Target, a propanediol utilization protein from Oscillospiraceae (possibly a single domain of it): MAMVQEIRKPLIHFYHAPQADRRLLREVELGMEEEGIPWKLSQEEGGHALELAWEAAKSSNLEVGIGADSQELVLHYNKLEMAQPLFRISAQAGAAQARALGANAARLVKKLPLKALDGR

Starting binder, an 85-residue minibinder: SKIRRRQVRELNRIAERAGELVEGVTPEAVEELKSYFSKLEDSALPYVLSGAEYDLSTIERTGSKSAWNTMFSFARAIAEEDAAQ

Computed backbone of the complex, before any changes:
Amino acid sequence: MAMVQEIRKPLIHFYHAPQADRRLLREVELGMEEEGIPWKLSQEEGGHALELAWEAAKSSNLEVGIGADSQELVLHYNKLEMAQPLFRISAQAGAAQARALGANAARLVKKLPLKALDGR
Amino acid sequence: SKIRRRQVRELNRIAERAGELVEGVTPEAVEELKSYFSKLEDSALPYVLSGAEYDLSTIERTGSKSAWNTMFSFARAIAEEDAAQ
């Protein structure tokens, strides 16, 4: 049987819990789209936003991950420990903050100044 | 450059203020963080500064040791990545 080698595409990984607010997920995606860095959104059946963001960062060739649940949105970086997220915002912070968090994920990849966020 | 010096100066101010607010952070830890800031390439300074500002805001609100650890670890990771180039 021939071995199929899959080269992981260089994408920001965006993991979300089933109960995450779909409108906020879309705003995060728009933030990344506006900054021009591709992403892959995946639903995960377990874990809180912090763990999901950390796992997403570990799985990403771009070393940047986003996690979302019903309570918060988290931006993480591969070289940090799980308890050391770069940004952690409330899901109640609203659409503009969600979009800025997505933009920041892309800006981190591009090494650009980051937008201010209201942390938890 | 003047821009670099301003950014490093602001990062150093943030390190000192965060160290004052977080219980258990030693003067030696503050100086080590400043050492990582001084090693950053110009291209890293704007986004490391953005992250440090966010962490300081958390520290000012809560005294969070976790936010201090994140500030320190991110600076170290980026400084070490730059040095490996």

The site combines hydrophobic target residues, including Tyr77, Leu86, Phe87, Leu108, Pro113 and Leu114, with accessible backbone groups and the positive charges of Lys79 and Lys111. The binder meets it with helices 3 and 4. All structures and effects on binding described here are computational predictions, not measurements. Each variant is built on and compared with the current lead, initially the starting binder.

## Variant 1: A44S

Once A44S is made, the predicted interaction with the target is weakened. Ala44, on binder helix 3, has no consistent target contact, and serine only grazes target Lys111. The mutation adds a hydroxyl and gives up some of alanine's preference for helices, but the contacts do not explain the loss. The starting binder remains the current lead.

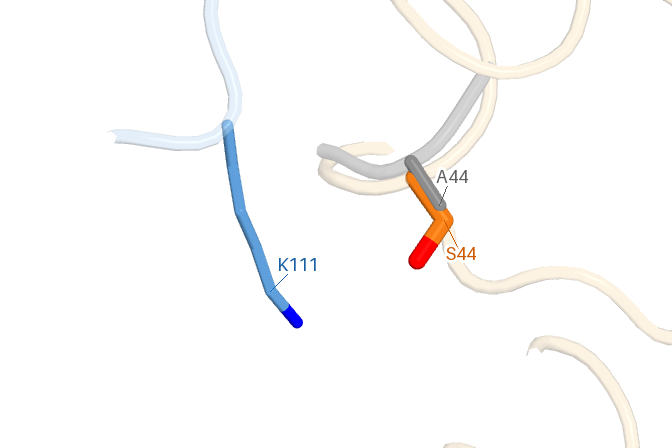
A44S beside target Lys111, with the old side chain in gray, the new one in orange and the target in blue. These views use one predicted model apiece and draw its polar contacts as dashes; the text counts only contacts that most of the models share.

## Variant 2: Y47E+E81V

After Y47E+E81V, the binder is predicted to show a large loss in affinity relative to the current lead. Binder Tyr47, on helix 3, lies against target Leu108, Lys111 and Leu114 and hydrogen-bonds to the lysine. Binder Glu81, on helix 4, hydrogen-bonds to target Tyr77 and forms a salt bridge with target Lys79.

The variant cannot be placed reliably. Putting a charge beside leucines could be costly, as could removing a salt bridge, but the effects are not separated. Neither mutation is kept.

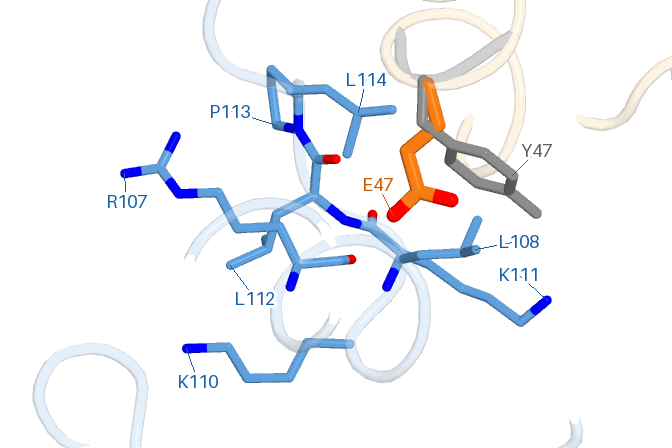
Y47E overlaid on the earlier design's pose, near target Leu108, Lys111 and Leu114.

## Variant 3: Y54R+S66T

For the Y54R+S66T variant, we'd expect binding to be much weaker than the current lead's. Tyr54, on binder helix 3, rests against target Leu86, Phe87 and Gly119 and hydrogen-bonds to the backbone of target Arg88. Ser66, on binder helix 4, bonds to the backbone of target Ala83. No dependable arrangement emerges for the variant. Arginine may be a poor substitute for a ring on this hydrophobic patch, though threonine could also contribute. Both are dropped.

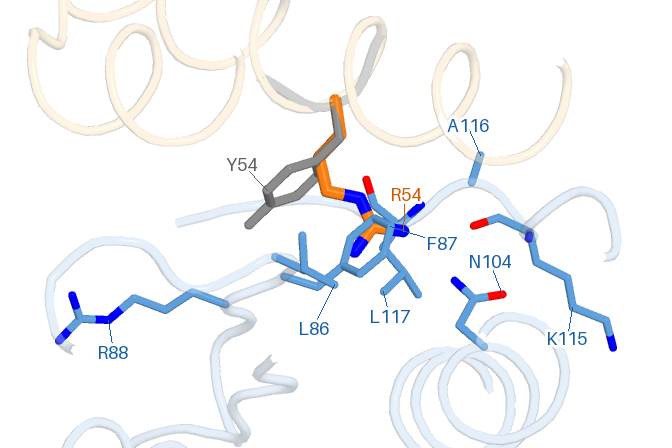
Y54R overlaid on the earlier design's pose, near target Leu86, Phe87 and Arg88.

## Variant 4: P46W+Y54W

The short version for P46W+Y54W: much worse predicted binding. Pro46, on binder helix 3, sits against target Pro113, while binder Tyr54 covers target Leu86 and Phe87. Tryptophan enlarges both side chains, so crowding is plausible, but the modelled complex is too uncertain to show it. The current lead stays.

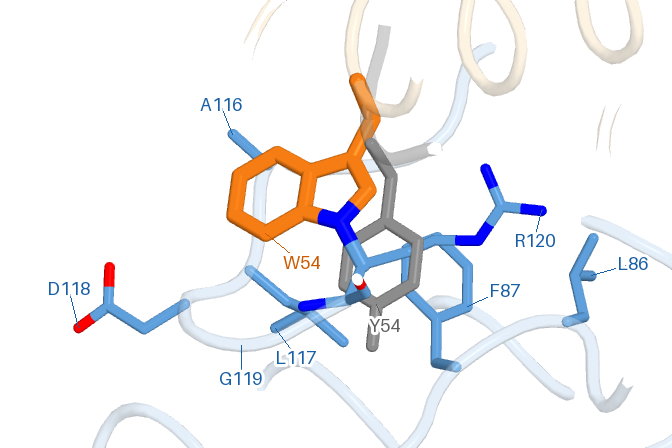
Y54W with target Leu86, Phe87 and Ala116 through Arg120.

## Variant 5: Y47N

In our computational screen, Y47N is predicted to strengthen binding greatly. Binder position 47 gives up tyrosine's contact with target Leu114 and its hydrogen bond to target Lys111. Asparagine still nestles against target Leu108 and Lys111, and now hydrogen-bonds to the backbone of target Leu112.

A short, neutral amide can both donate and accept hydrogen bonds, and it seems to fit this loop better than a large ring. This variant becomes the current lead.

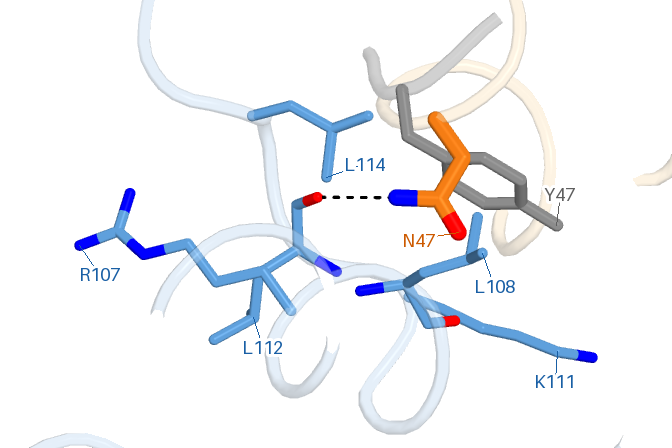
Y47N among target Arg107, Leu108, Lys111, Leu112 and Leu114.

## Variant 6: E81D

Summed up briefly, the prediction for E81D is much worse binding. Binder Asp81 keeps the salt bridge to target Lys79 and no longer sits near the like charge of target Glu63, but it loses the hydrogen bond to target Tyr77. Packing also shifts along helix 4, where binder Phe74 trades target Leu80 for Leu108. Aspartate has the same charge and is one methylene shorter, which suggests that reach matters. Glutamate stays.

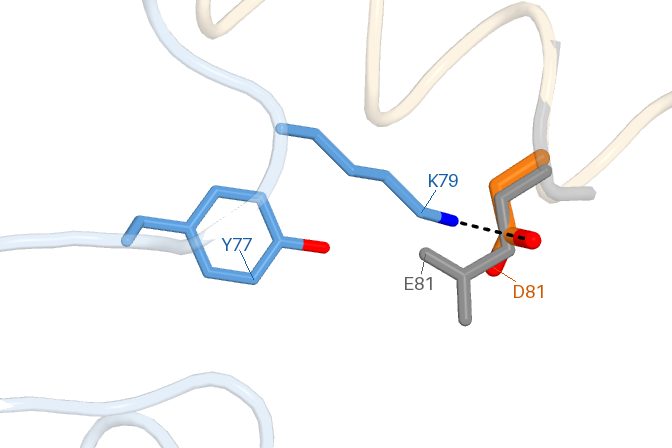
E81D with target Tyr77 and Lys79.

## Variant 7: S43Q+N47E

Once S43Q+N47E is made, the modelled interaction is severely undermined. On binder helix 3, Gln43 leans on target Lys111, which serine only brushes. Binder Glu47 forms a salt bridge with that lysine and touches target Leu114, but loses the contact with target Leu108 and the bond to the Leu112 backbone.

A carboxylate cannot donate a hydrogen bond and is costly to remove from water, which may outweigh a new salt bridge. Neither mutation is tested alone, and neither is kept.

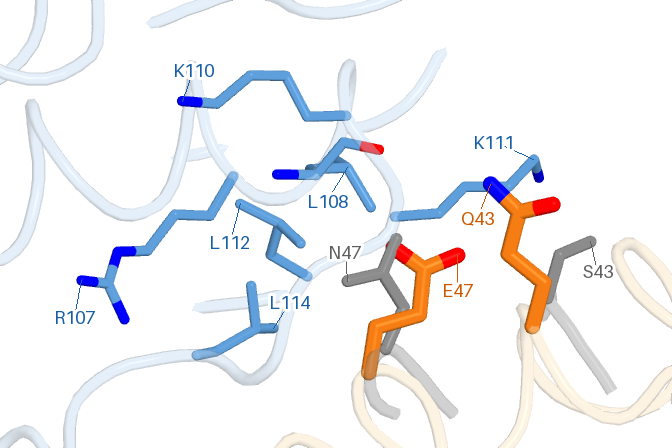
S43Q+N47E near target Leu108, Lys111, Leu112 and Leu114.

## Variant 8: N47H

After N47H, the binder is expected to lose much of its affinity relative to the current lead. Binder His47 still contacts target Lys111, but lacks asparagine's packing against target Leu108 and its bond to the target Leu112 backbone. Polarity alone appears insufficient, perhaps because a rigid ring cannot put its polar atoms where the amide does. Asparagine stays.

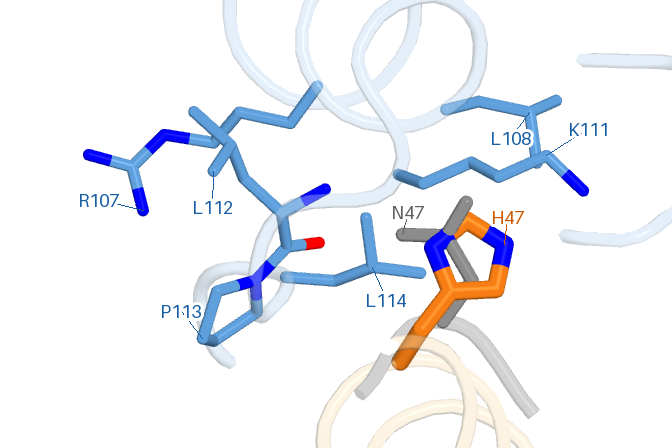
N47H with target Arg107, Leu108 and Lys111 through Leu114.

## Variant 9: R61Y+T70I

For R61Y+T70I, we'd expect far weaker binding than the current lead's. Binder Arg61 only skims target Gly119 and Arg120, while Thr70, on binder helix 4, rests against target Gln84. Both replacements are more hydrophobic, which may not suit these fairly polar surroundings. With no trustworthy placement of the variant, the cause remains open, and the pair is set aside.

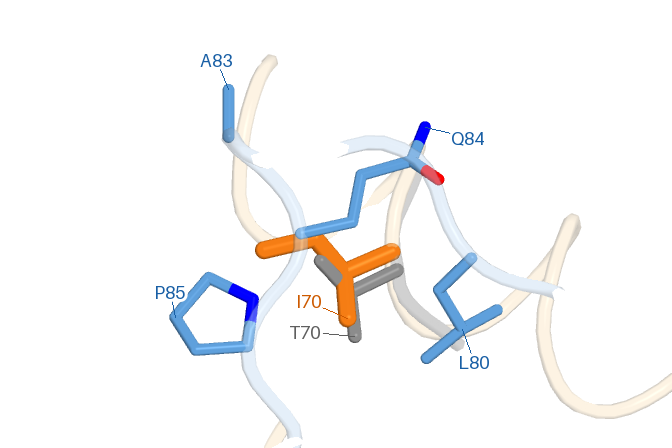
T70I overlaid on the earlier design's pose, near target Leu80, Ala83, Gln84 and Pro85.

## Variant 10: A44S+G51K

The short version for A44S+G51K: better predicted binding. Neither original residue on binder helix 3 makes a lasting target contact. Binder Lys51 now lies along target Leu86 and Phe87 and hydrogen-bonds to the Leu86 backbone, while binder Ser44 just grazes target Lys111. Lysine suits such a surface because its hydrocarbon stem can cover nonpolar groups while its amine reaches a backbone carbonyl.

The neighbours adjust too. Binder Asn47 gains a bond to the target Arg107 backbone, and binder Ser50 meets target Pro113. Binder Tyr54 leaves target Arg88 and Gly119 for Ala116, and binder Thr70 loses target Gln84.

A44S alone is unfavorable in the starting binder, but G51K is never tested alone, so the gain belongs to the pair. Both join Y47N in the current lead.

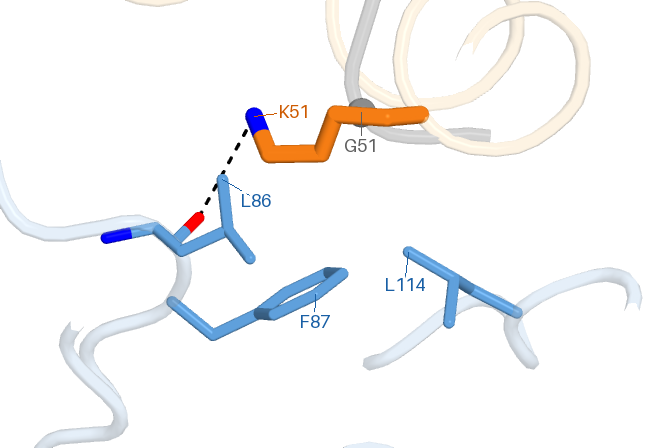
G51K with target Leu86, Phe87 and Leu114.

## Variant 11: S50Y

In our computational screen, S50Y is predicted to weaken binding sharply. Ser50, on binder helix 3, fits against target Pro113 and Leu114 and hydrogen-bonds to the Leu114 backbone. The tyrosine variant yields no reliable complex. Since serine is already close enough to reach the target's main chain, there is probably little room for a ring. Serine stays.

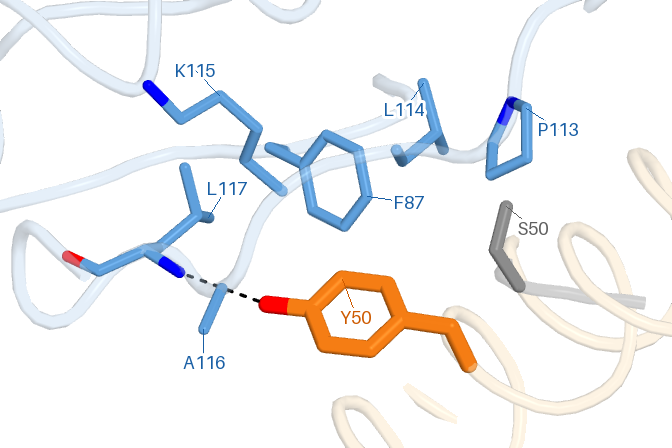
S50Y near target Phe87 and Pro113 through Leu117.

## Variant 12: N47W+N69H

Put briefly, the computed verdict on N47W+N69H is much worse. Binder Trp47 still touches target Leu108 and Lys111 but loses the backbone bonds to target Arg107 and Leu112. Position 69, on binder helix 4, has only glancing contact with target Gln84 before and after. Binder Tyr54 also loses its contact with target Ala116 and its bond to the target Leu117 backbone. Tryptophan's bulk may displace helix 3, though a role for histidine cannot be excluded. Both are dropped.

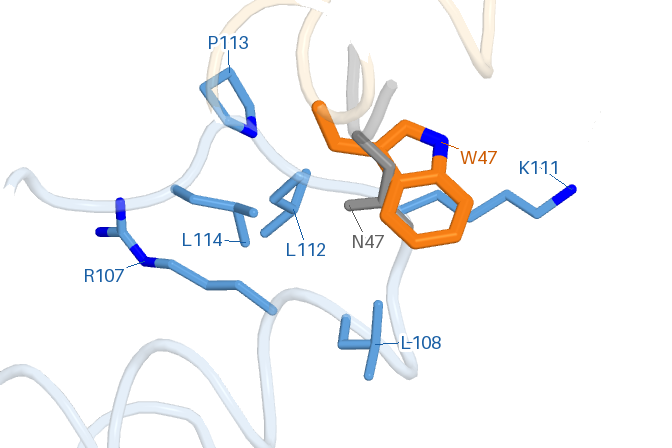
N47W among target Arg107, Leu108, Lys111 and Leu112.

## Variant 13: S50T+I78F

Once S50T+I78F is made, the predicted interaction is greatly weakened. Locally, little changes: binder Thr50 keeps serine's contacts, and Phe78, on binder helix 4, meets target Tyr77 as isoleucine does. Farther away, binder Asn47 loses its bond to target Arg107 and binder Tyr54 its links to target Ala116 and the Leu117 backbone, although binder Thr70 regains target Gln84. Added bulk at either position may preserve nearby contacts while shifting distant ones. The current lead stays.

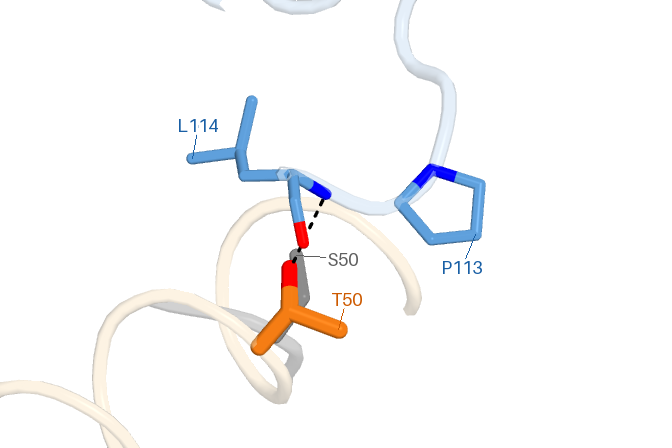
S50T with target Pro113 and Leu114.

## Variant 14: P46N

After P46N, the binder is predicted to roughly match the current lead in affinity. Binder Asn46 keeps proline's contact with target Pro113 and adds target Leu112. Next door, binder Asn47 exchanges its backbone bonds to target Arg107 and Leu112 for a bond to Leu108, while binder Tyr54 trades target Ala116 for Gly119. The gains and losses may cancel. The mutation is not carried forward.

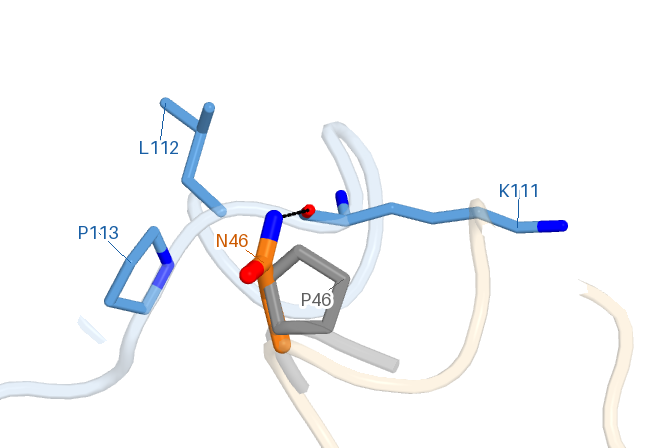
P46N beside target Lys111, Leu112 and Pro113.

## Variant 15: P46Y

For the P46Y variant, we'd expect binding about on par with the current lead's. Binder Tyr46 rests on target Pro113 just as proline does. Binder Tyr54 loses its links to target Ala116 and the Leu117 backbone, so those losses alone need not signal a poorer design. Binder position 46 appears to have room for a ring without benefiting from it, and proline stays.

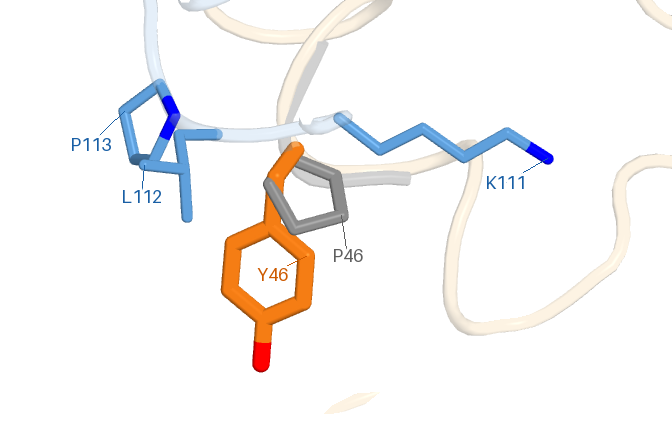
P46Y beside target Lys111, Leu112 and Pro113.

## Variant 16: S38E

The short version for S38E: essentially no predicted change. Position 38 lies on binder helix 2, where neither serine nor glutamate makes a persistent target contact. The added charge is presumably too remote to matter, and it is not kept.

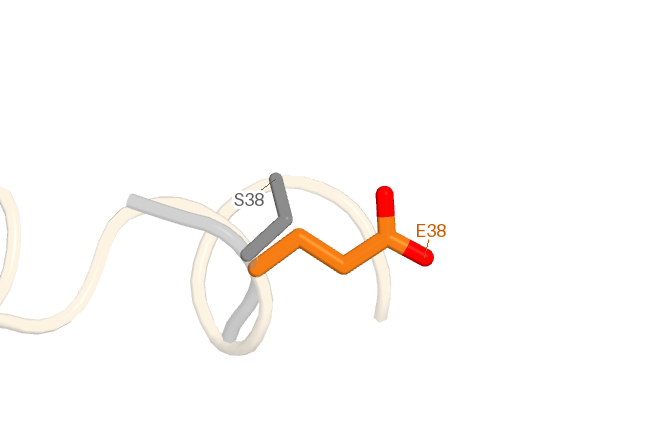
S38E, with no target residue near enough to be drawn.

## Variant 17: P46E+N47L

In our computational screen, P46E+N47L is predicted to leave binding about unchanged. Binder Glu46 stays against target Pro113. Binder Leu47 cannot make asparagine's hydrogen bonds, but keeps target Leu108 and Lys111 and adds Leu114. Target Lys111 gains a hydrogen bond from binder Ser44 and a salt bridge with binder Asp82. Binder Lys51 reaches target Leu114, while binder Tyr54 loses its bond to target Leu117.

Leucine resembles asparagine in shape, so hydrophobic packing and the new polar contacts may make up for the missing bonds. The current lead stays.

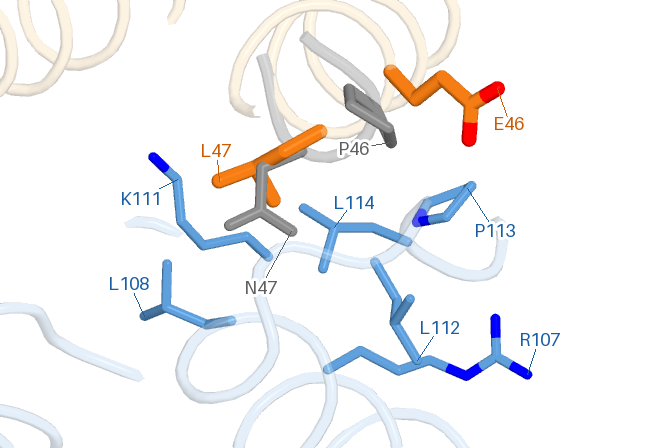
P46E+N47L with target Arg107, Leu108 and Lys111 through Leu114.

## What this target wants

The best design carries A44S+Y47N+G51K and is predicted to bind far better than the start, with a confidently modelled interface.

Final binder: SKIRRRQVRELNRIAERAGELVEGVTPEAVEELKSYFSKLEDSSLPNVLSKAEYDLSTIERTGSKSAWNTMFSFARAIAEEDAAQ

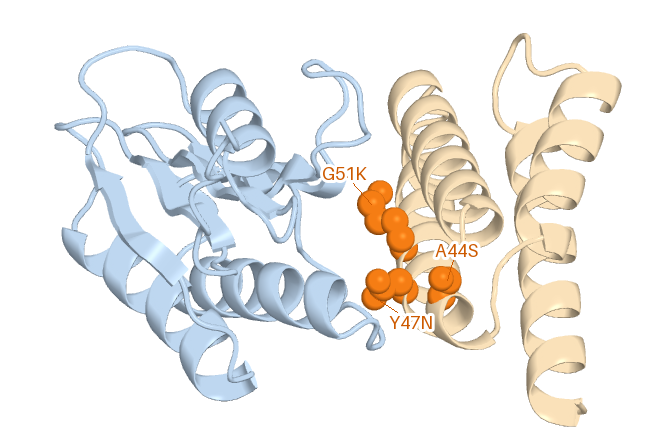
The whole final complex, with the target in pale blue, the binder in pale orange and the side chains of A44S+Y47N+G51K as orange spheres.

On binder helix 3, the predictions favor side chains that pack against the target while bonding to its backbone. Position 47 does best with a compact, uncharged residue: asparagine, or leucine when accompanied by P46E. Position 50 suits a small serine against target Pro113 and Leu114. Binder Lys51, introduced with Ser44, spans target Leu86 and Phe87, and binder Tyr54 covers target Phe87, Ala116 and Leu117.

On binder helix 4, the predictions favor glutamate at 81, long enough to engage both target Tyr77 and Lys79. Binder Phe74 and Ile78 supply hydrophobic packing around target Tyr77, and binder Ser73 bonds to target Gln84, although positions 73 and 74 are never varied. Binder position 46 accepts several chemistries, and position 38 tolerates glutamate.

The predictions argue against aromatic rings at binder positions 47 and 50 and against shortening 81 to aspartate. On the less certain evidence of paired mutations, they also discourage glutamate at 47, arginine or tryptophan at 54, and threonine at 50 combined with phenylalanine at 78.